User: The target is a KTSC domain-containing protein from Alphaproteobacteria: MKRDYEITRSNWNGIEIEIRWNRNYLVYDDQTHMAHLEVLSVKPDRAPLPITETGYKSHFTHVSTVEGYDSPEAFVEAWLDHASYAPAWREAQSAKAQLSLF

The starting antibody Fv, with its heavy (HC) and light (LC) chains each numbered sequentially, is: VH: EVQLVQSGAEVKKPGASVKVSCKASGYTFTDYILHWVRQAPGQGLEWIGGIFPVLGKGKYRRKFQGRVTMTADTSTSTVYMELSSLRSEDTAVYYCTRVGNPLELDYADYWGQGTLVTVSS VL: DVQVTQSPSSLSASVGDRVTITCRSSQSIDPEDRSDDLSWYLHKPGKAPQLLIYGIDYRASGVPDRFSGSGSGTDFTLTISSLQPEDFATYYCLQRYRPYLTFGQGTKVEIK

This is the structural model for those sequences.
Amino acid sequence: MKRDYEITRSNWNGIEIEIRWNRNYLVYDDQTHMAHLEVLSVKPDRAPLPITETGYKSHFTHVSTVEGYDSPEAFVEAWLDHASYAPAWREAQSAKAQLSLF
Amino acid sequence: EVQLVQSGAEVKKPGASVKVSCKASGYTFTDYILHWVRQAPGQGLEWIGGIFPVLGKGKYRRKFQGRVTMTADTSTSTVYMELSSLRSEDTAVYYCTRVGNPLELDYADYWGQGTLVTVSS
Amino acid sequence: DVQVTQSPSSLSASVGDRVTITCRSSQSIDPEDRSDDLSWYLHKPGKAPQLLIYGIDYRASGVPDRFSGSGSGTDFTLTISSLQPEDFATYYCLQRYRPYLTFGQGTKVEIK
Repeated sequence: MKRDYEITRSNWNGIEIEIRWNRNYLVYDDQTHMAHLEVLSVKPDRAPLPITETGYKSHFTHVSTVEGYDSPEAFVEAWLDHASYAPAWREAQSAKAQLSLF
Repeated sequence: EVQLVQSGAEVKKPGASVKVSCKASGYTFTDYILHWVRQAPGQGLEWIGGIFPVLGKGKYRRKFQGRVTMTADTSTSTVYMELSSLRSEDTAVYYCTRVGNPLELDYADYWGQGTLVTVSS
Repeated sequence: DVQVTQSPSSLSASVGDRVTITCRSSQSIDPEDRSDDLSWYLHKPGKAPQLLIYGIDYRASGVPDRFSGSGSGTDFTLTISSLQPEDFATYYCLQRYRPYLTFGQGTKVEIK
């Protein structure tokens, strides 16, 4: 059976990302919804994100976690923003900014 | 490094149940499906089912529906497969595995070492 | 339910021979569905299955270049260009339709 994903694009901090969302990846007999979210950096291609060093993240989740936001894009932006406060991410971004001055 | 370490061999009588564990490490446990695959002597590889640790829910091959239960303990990063009403044809090596994702740059399968379950009178 | 059929069930070949194993799925693989994949495995008694090919034609890390995969739709092929003594084993194709996995019945390759 073919999976039915919503595919959208967003720009997070200058990185264009593709977001693939399936709220009904699996629906169990008790009506529990297993949802699937994929985030992929597309410009620059495979650019690292705070949630993935390789530019791709697969995320299985309860549907309500994402639908508590206005959209899958809003959820992903919030996730990336929160993850971007990690010291390792901030240090990596500072190093990149210094290199670009040369 | 991703590792899957399974519990030791089991000997059971027909009609009993067996519960095999698989402890995962080296990755975000809740992001991946863990599968169970078995091979009986002289037989091919047979998928039993998989579990989504995020919800603690499994999907099973139809043949095993009603006899198999998979559970996950996120605090120990461990999945369990319990097979009930055992018969001699359930004698097999049971593997847990995390099958690779084509979009991950270092595509790799990870397999547990296998657990021999012997069902005999 | 997806069904996967391998051919042949067994074969005998000499070192240096080109070996071809085919796999047919009852359901077409959609390259746009990231949950849908066709893989090939090598399996020897007493060991866990070893991944050879994923994504239809990508060689897994550390796998010799004599192994190659091809195909599309429902028909897929594993080719061993020059059989080596360590290649005697049973080979499986696997169609992944996440979370579902369907193995072919296997092809036993015996070295003469």

Reply: Every structure and binding outcome here is a computed prediction, not a measurement.

User: Is HC p.Ile33Leu + HC p.Leu55Thr + LC p.Arg98Tyr good or bad for predicted binding?

Reply: Bad, so the start remains the reference, the best design so far. HC Leu33 loses the isoleucine's contact with target Phe60, and LC Tyr98 gives up the arginine's hold on target Tyr25 and Phe60. HC Thr55 trades target His62 for a hydrogen bond to Tyr28, which apparently does not compensate.

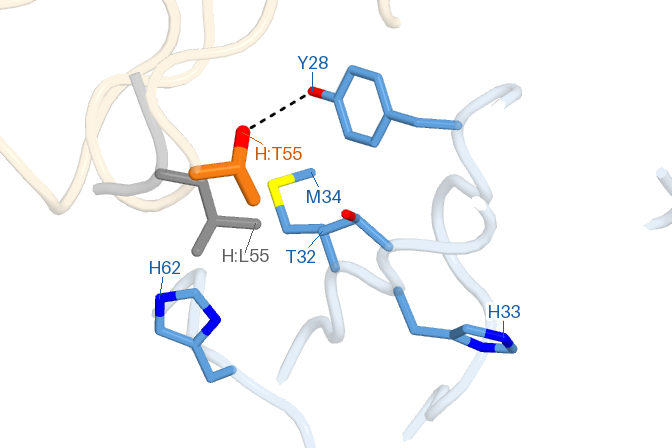
HC p.Leu55Thr, with the old side chain gray, the new one orange, and target residues including Tyr28, Met34 and His62 blue. Each close-up shows one of several predicted models, with close polar atoms joined by dashes; the discussion ignores those that don't recur across predictions.

User: Is HC p.Phe52Trp + HC p.Gly58Leu + HC p.Asn101Tyr predicted to bind better than the reference, worse, or the same?

Reply: Far worse. HC Trp52 leaves target Tyr25 and Leu26 for Tyr28 and Thr61, HC Tyr101 loses the asparagine's hydrogen bond to target Tyr56, and HC Leu58 only grazes target Tyr28. The binder shifts, perhaps to accommodate three larger side chains.

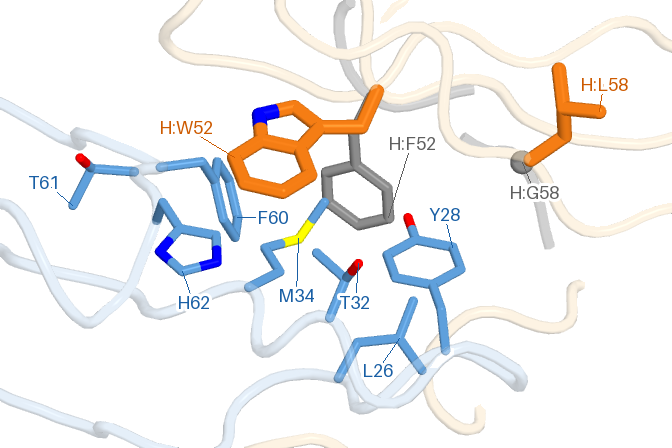
HC p.Phe52Trp + HC p.Gly58Leu with target Leu26, Tyr28, Met34 and Phe60.

User: Does HC p.Thr30Leu + HC p.Lys57Asp leave predicted affinity intact?

Reply: No, it drops sharply. HC Lys57 forms a salt bridge with target Asp30 and rests against Tyr28 and Thr32, while aspartate keeps only the Tyr28 contact. HC Thr30 has little contact to lose, so placing one acid near another is the likelier cause.

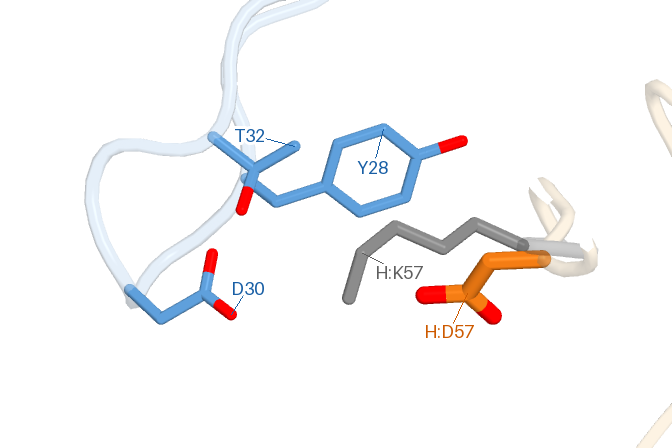
HC p.Lys57Asp with target Tyr28, Asp30 and Thr32.

User: Good or bad for modelled binding: HC p.Glu104Ile + LC p.Arg34Val + LC p.Pro99Phe?

Reply: Very bad. The short, neutral LC Val34 cannot replace the arginine's salt bridges to target Glu18 and Glu38. HC Ile104 still meets target Tyr56, but its loop neighbours lose target Arg46 and Thr54. LC Phe99 adds contact with target Tyr25, seemingly too little to offset these losses.

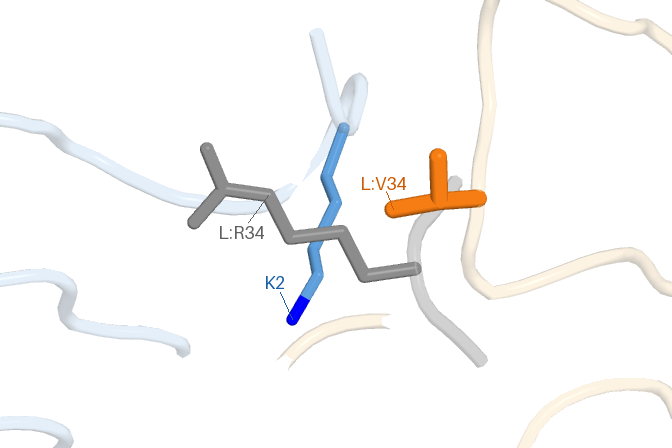
LC p.Arg34Val with target Lys2, the old binder overlaid on the new pose.

User: Is LC p.Glu32Tyr + LC p.Asp33Trp + LC p.Arg98Tyr expected to bind better, worse, or the same?

Reply: Much worse. The variant has no reliable placement, so its contacts are unknown. In the reference, LC Glu32 and LC Asp33 hardly engage the target, whereas LC Arg98 hydrogen-bonds to target Tyr25. Losing that bond may contribute, as may adding three bulky rings.

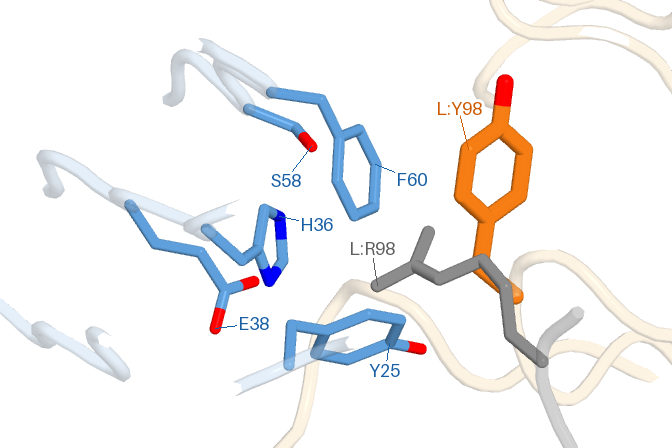
LC p.Arg98Tyr with target Tyr25, Glu38 and Phe60.

User: Does predicted affinity survive HC p.Phe52Asp + HC p.Leu55Glu + LC p.Ser35Tyr?

Reply: No, it falls steeply, and no trustworthy pose emerges. In the reference, HC Phe52 covers target Tyr25, Leu26, Met34 and Phe60, with HC Leu55 also on Met34. Burying two acids on that greasy patch is probably costly, and the hydrogen bond from LC Ser35 to target Tyr25 is also at risk.

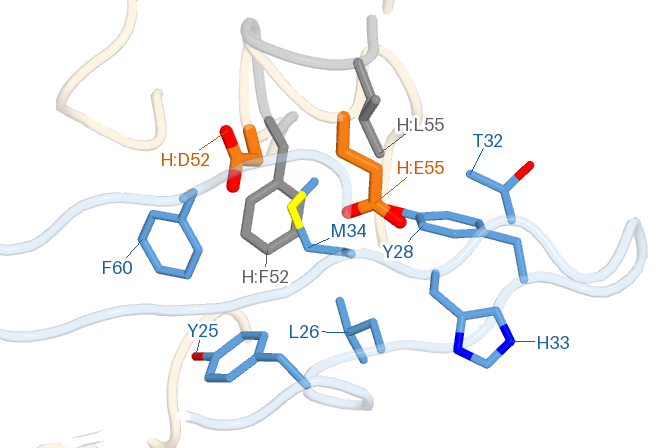
HC p.Phe52Asp + HC p.Leu55Glu overlaid on the earlier pose, with target Leu26, Met34 and Phe60.

User: Is HC p.Tyr32Asp + HC p.Glu104Trp good or bad for predicted binding?

Reply: Good, and this becomes the reference. Where glutamate meets only target Tyr56, the broad ring of HC Trp104 also reaches His36 and Phe60. HC Asp32 makes little contact itself, but neighbouring HC Asp31 gains a backbone-to-backbone hydrogen bond with target Phe60. Either mutation could account for the gain.

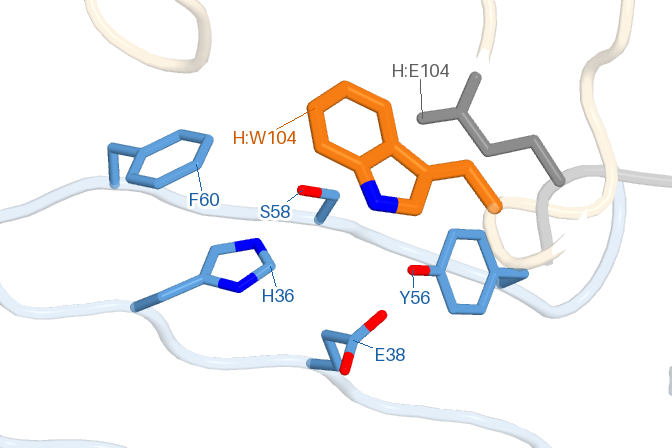
HC p.Glu104Trp with target His36, Tyr56 and Phe60, the old binder overlaid on the new pose.

User: Is HC p.Gly58Met + LC p.Arg34Lys predicted to bind better than this reference, worse, or the same?

Reply: Worse. LC Lys34 loses the salt bridge to target Glu38 yet stays near the like charge of target Arg20. This suggests that arginine's reach and forked tip matter beyond its charge, although HC Met58, which only brushes target Tyr28, may share the blame.

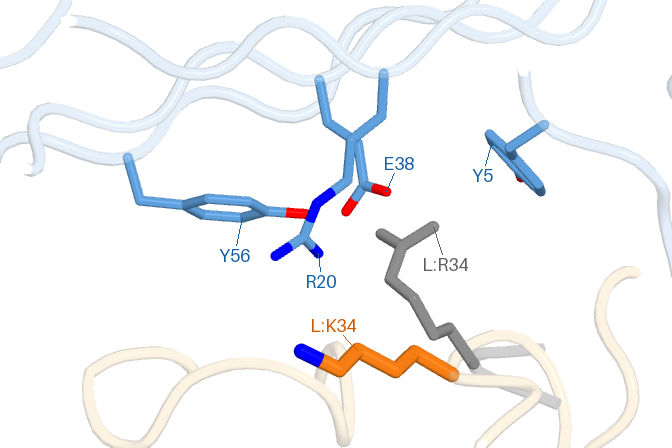
LC p.Arg34Lys with target Arg20 and Glu38.

User: Does HC p.Leu55Phe + HC p.Lys57Glu leave modelled affinity intact?

Reply: No, it drops a long way. HC Glu57 loses all the lysine's contacts, including the bridge to target Asp30, again suggesting that acid suits this site poorly. HC Phe55 exchanges target Thr32 for Thr61, while adjacent HC Val54 loses target Met34, Thr61 and His62, possibly through crowding.

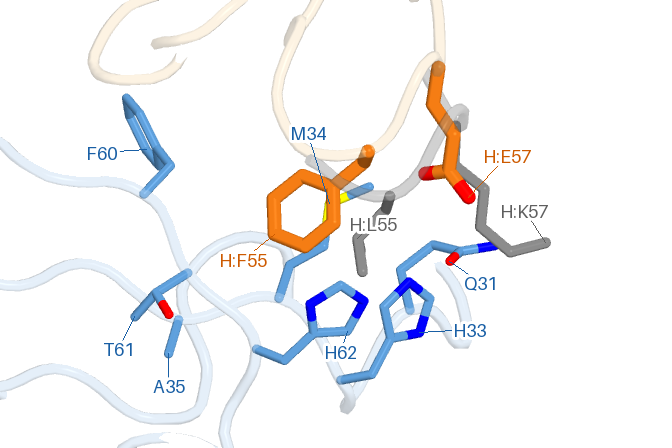
HC p.Leu55Phe + HC p.Lys57Glu with target Met34, Thr61 and His62.

User: Good or bad for computed binding: HC p.Phe52Leu + LC p.Arg34Tyr + LC p.Arg98Lys?

Reply: Very bad. LC Tyr34 lies against target Lys2 and Arg20 but forfeits the salt bridge to Glu38. LC Lys98 moves its packing from target Phe60 to Tyr25, and the smaller HC Leu52 retains target Met34 and Phe60. The missing bridge is a plausible cause, though not isolated here.

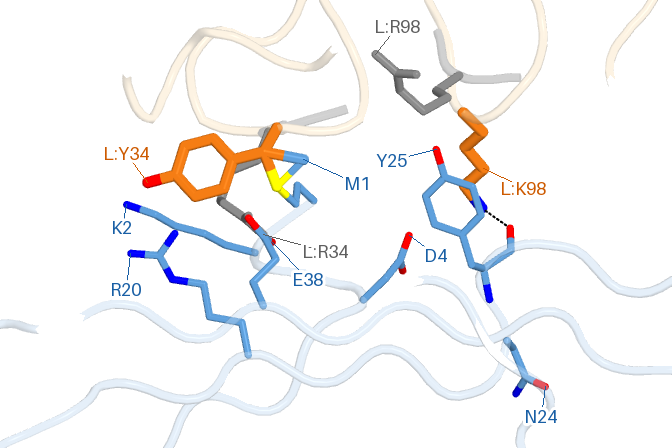
LC p.Arg34Tyr + LC p.Arg98Lys with target Lys2, Arg20, Tyr25 and Glu38.

User: Is HC p.Asp31Asn + HC p.Trp104Glu + LC p.Arg96Gln expected to bind better, worse, or the same?

Reply: Better, making it the new reference. HC Asn31 trades a salt bridge with target Lys57 for a hydrogen bond to the backbone of target Ser58, keeping its bonds to His59 and Phe60. Restored HC Glu104 touches only target Tyr56, while HC Leu103 regains its backbone bond to target Arg46. LC position 96 makes no lasting contact either way. The tryptophan thus appears dispensable in this combination.

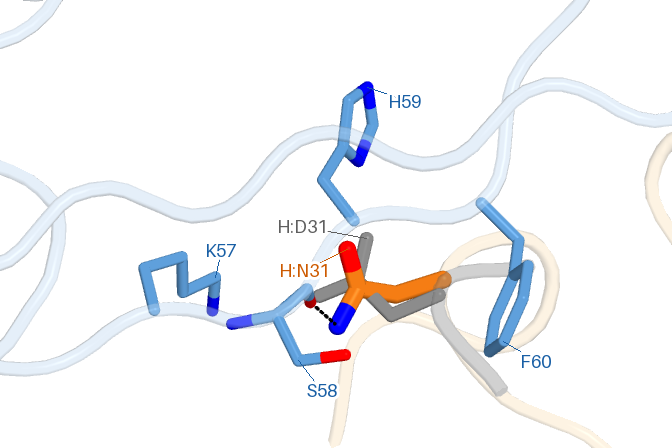
HC p.Asp31Asn with target Lys57, Ser58, His59 and Phe60.

User: Does HC p.Leu103Gly + HC p.Leu105Ile + LC p.Pro99His preserve predicted affinity?

Reply: No, it falls sharply. HC Gly103 loses both the leucine's contact with target Tyr56 and the backbone bond to Arg46. HC Ile105 moves from target Arg46 to Leu40 and Tyr56, and LC His99 from target Leu26 to Tyr25. Adding glycine and removing proline may also loosen both loops.

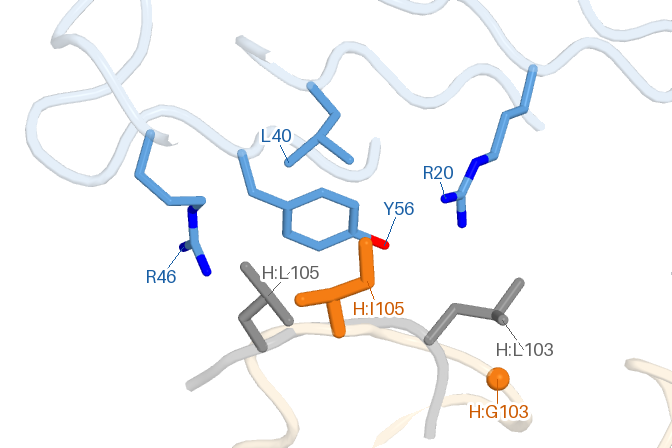
HC p.Leu103Gly + HC p.Leu105Ile with target Leu40, Arg46 and Tyr56, the old binder overlaid on the new pose.

User: Is HC p.Lys59Tyr + LC p.Ser35Ile + LC p.Tyr97Trp good or bad for modelled binding?

Reply: Good, and all three mutations enter the reference. LC Ile35 replaces serine's hydrogen bonds to target Arg3 and Tyr25 with packing against Lys2, Arg3 and Tyr5. LC Trp97 keeps target Arg3 but releases Met1, and HC Tyr59 keeps target Leu26 but releases Tyr28. More nonpolar contact with the target's N-terminal loop may explain the gain, though this step cannot apportion credit.

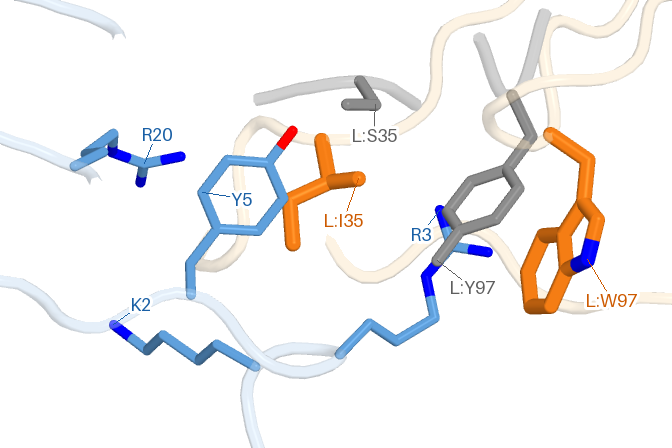
LC p.Ser35Ile + LC p.Tyr97Trp with target Lys2, Arg3 and Tyr5, the old binder overlaid on the new pose.

User: Is HC p.Leu105Trp + LC p.Asp36Lys + LC p.Pro99Tyr predicted to bind better, worse, or the same?

Reply: Worse. Reversing the charge of LC Asp36 removes its salt bridge to target Arg3, which LC Ile35 also stops touching. That seems the likeliest cost, since HC Trp105 keeps target Arg46, and LC Tyr99 keeps target Tyr25 while adding Leu26.

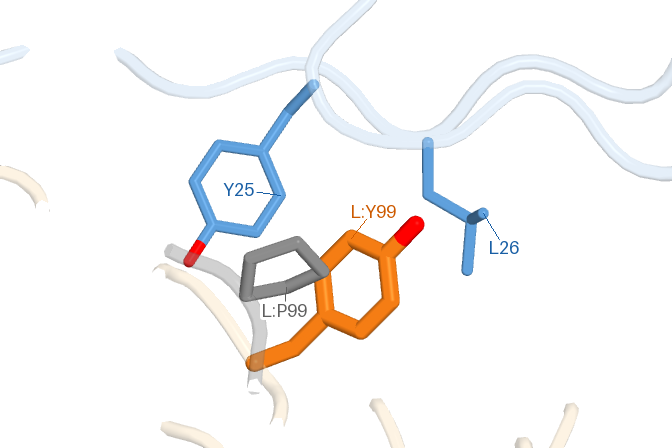
LC p.Pro99Tyr with target Tyr25 and Leu26.

User: Does HC p.Val54Ser + HC p.Lys57Arg + HC p.Leu103Gln leave computed affinity intact?

Reply: No, it drops heavily. HC Ser54 hydrogen-bonds to the backbone of target Phe60 but loses valine's packing against Met34, Phe60 and Thr61. HC Gln103 loses target Arg20 and Arg46 and only skims Tyr56. HC Arg57 preserves the bridge to target Asp30, which points toward the two lost hydrophobic side chains.

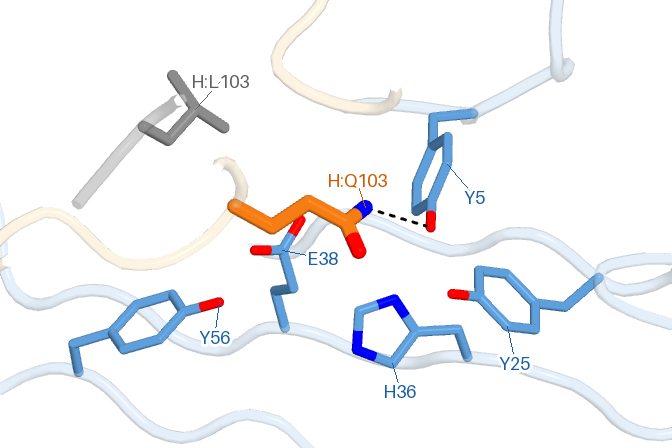
HC p.Leu103Gln with target Glu38 and Tyr56, the old binder overlaid on the new pose.

User: Good or bad for predicted binding: HC p.Gly58Glu + HC p.Leu103Glu + LC p.Arg34Lys?

Reply: Very bad. HC Glu58 loses glycine's backbone bond to target Tyr28, LC Lys34 loses the bridge to target Glu18, and HC Glu103 leaves target Arg20, Arg46 and Tyr56 for Pro87. The binder adopts a different pose, so individual losses are hard to assign to individual mutations.

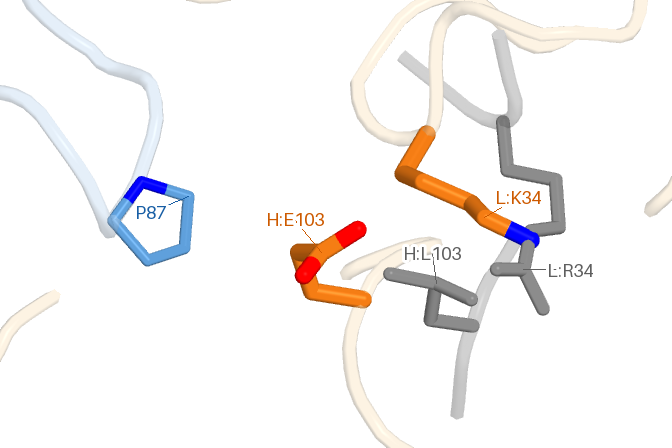
HC p.Leu103Glu + LC p.Arg34Lys with target Pro87, the old binder overlaid on the new pose.

User: Is HC p.Asn31Ile + HC p.Glu104Val + LC p.Pro99Met expected to bind better, worse, or the same?

Reply: Far worse, with no dependable pose to explain why. In the reference, HC Asn31 bonds to the backbone of target Phe60, HC Glu104 lies on target Tyr56, and LC Pro99 on target Tyr25. Losing asparagine's polar amide or proline's rigidity could matter.

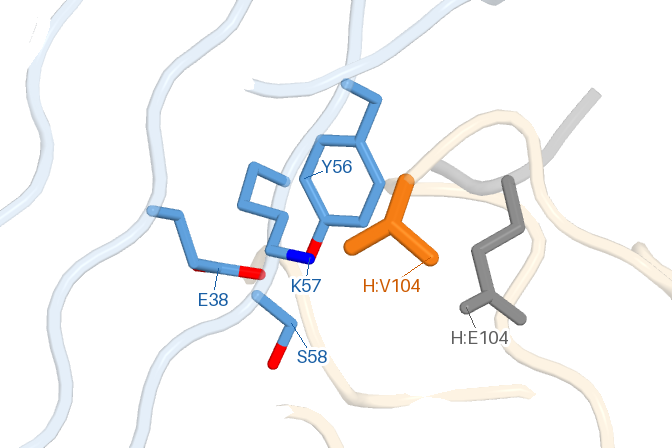
HC p.Glu104Val overlaid on the earlier pose, with target Glu38, Tyr56 and Ser58.

User: Does predicted affinity hold with HC p.Asn31Leu + HC p.Val54Ser + LC p.Pro99Phe?

Reply: No, it falls greatly, and the binder's placement is too uncertain to read contacts. Leucine lacks the amide that HC Asn31 offers target Phe60, serine presumably covers target Met34 less well than HC Val54, and phenylalanine removes the constraint of LC Pro99 beside target Tyr25.

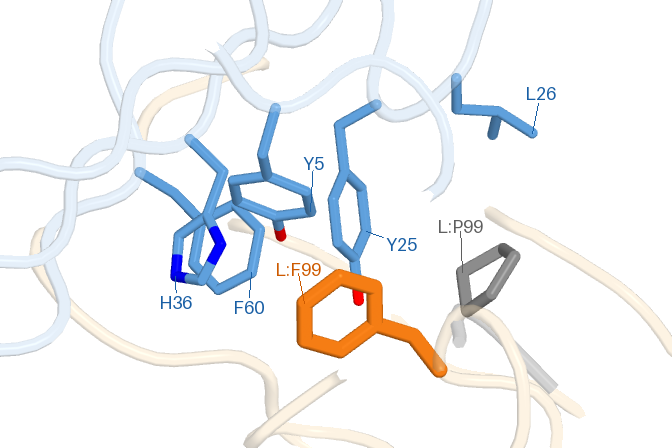
LC p.Pro99Phe overlaid on the earlier pose, with target Tyr25, Leu26 and Phe60.

User: Which design ranks highest overall?

Reply: The current reference, predicted to bind far better than the start. It carries HC p.Asp31Asn + HC p.Tyr32Asp + HC p.Lys59Tyr + LC p.Ser35Ile + LC p.Arg96Gln + LC p.Tyr97Trp.

Its sequence is: VH: EVQLVQSGAEVKKPGASVKVSCKASGYTFTNDILHWVRQAPGQGLEWIGGIFPVLGKGYYRRKFQGRVTMTADTSTSTVYMELSSLRSEDTAVYYCTRVGNPLELDYADYWGQGTLVTVSS VL: DVQVTQSPSSLSASVGDRVTITCRSSQSIDPEDRIDDLSWYLHKPGKAPQLLIYGIDYRASGVPDRFSGSGSGTDFTLTISSLQPEDFATYYCLQQWRPYLTFGQGTKVEIK

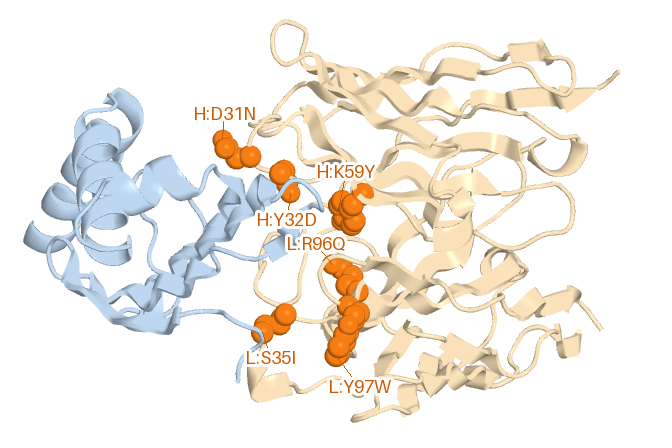
The whole final complex, target pale blue and binder pale orange, with side chains that differ from the start as orange spheres.

User: What does this target want from a binder?

Reply: The predictions favor hydrophobic cover for its strands: HC Ile33, HC Phe52, HC Val54 and HC Leu55 over the patch around target Met34 and Phe60, and HC Leu103 on target Tyr56. LC Ile35 and LC Trp97 extend that cover to the target's N-terminal loop.

Around these, they favor hydrogen-bonding amides at HC Asn31 and HC Asn101, along with matched charges: HC Lys57 with target Asp30, LC Arg34 with target Glu18, LC Arg98 with target Glu38, and LC Asp36 with target Arg3.

They disfavor acids at HC 57, polar replacements in the hydrophobic patches, and substitutes for LC Arg34, LC Arg98, HC Gly58 or LC Pro99. Because every step combines mutations, each single-position preference remains an inference.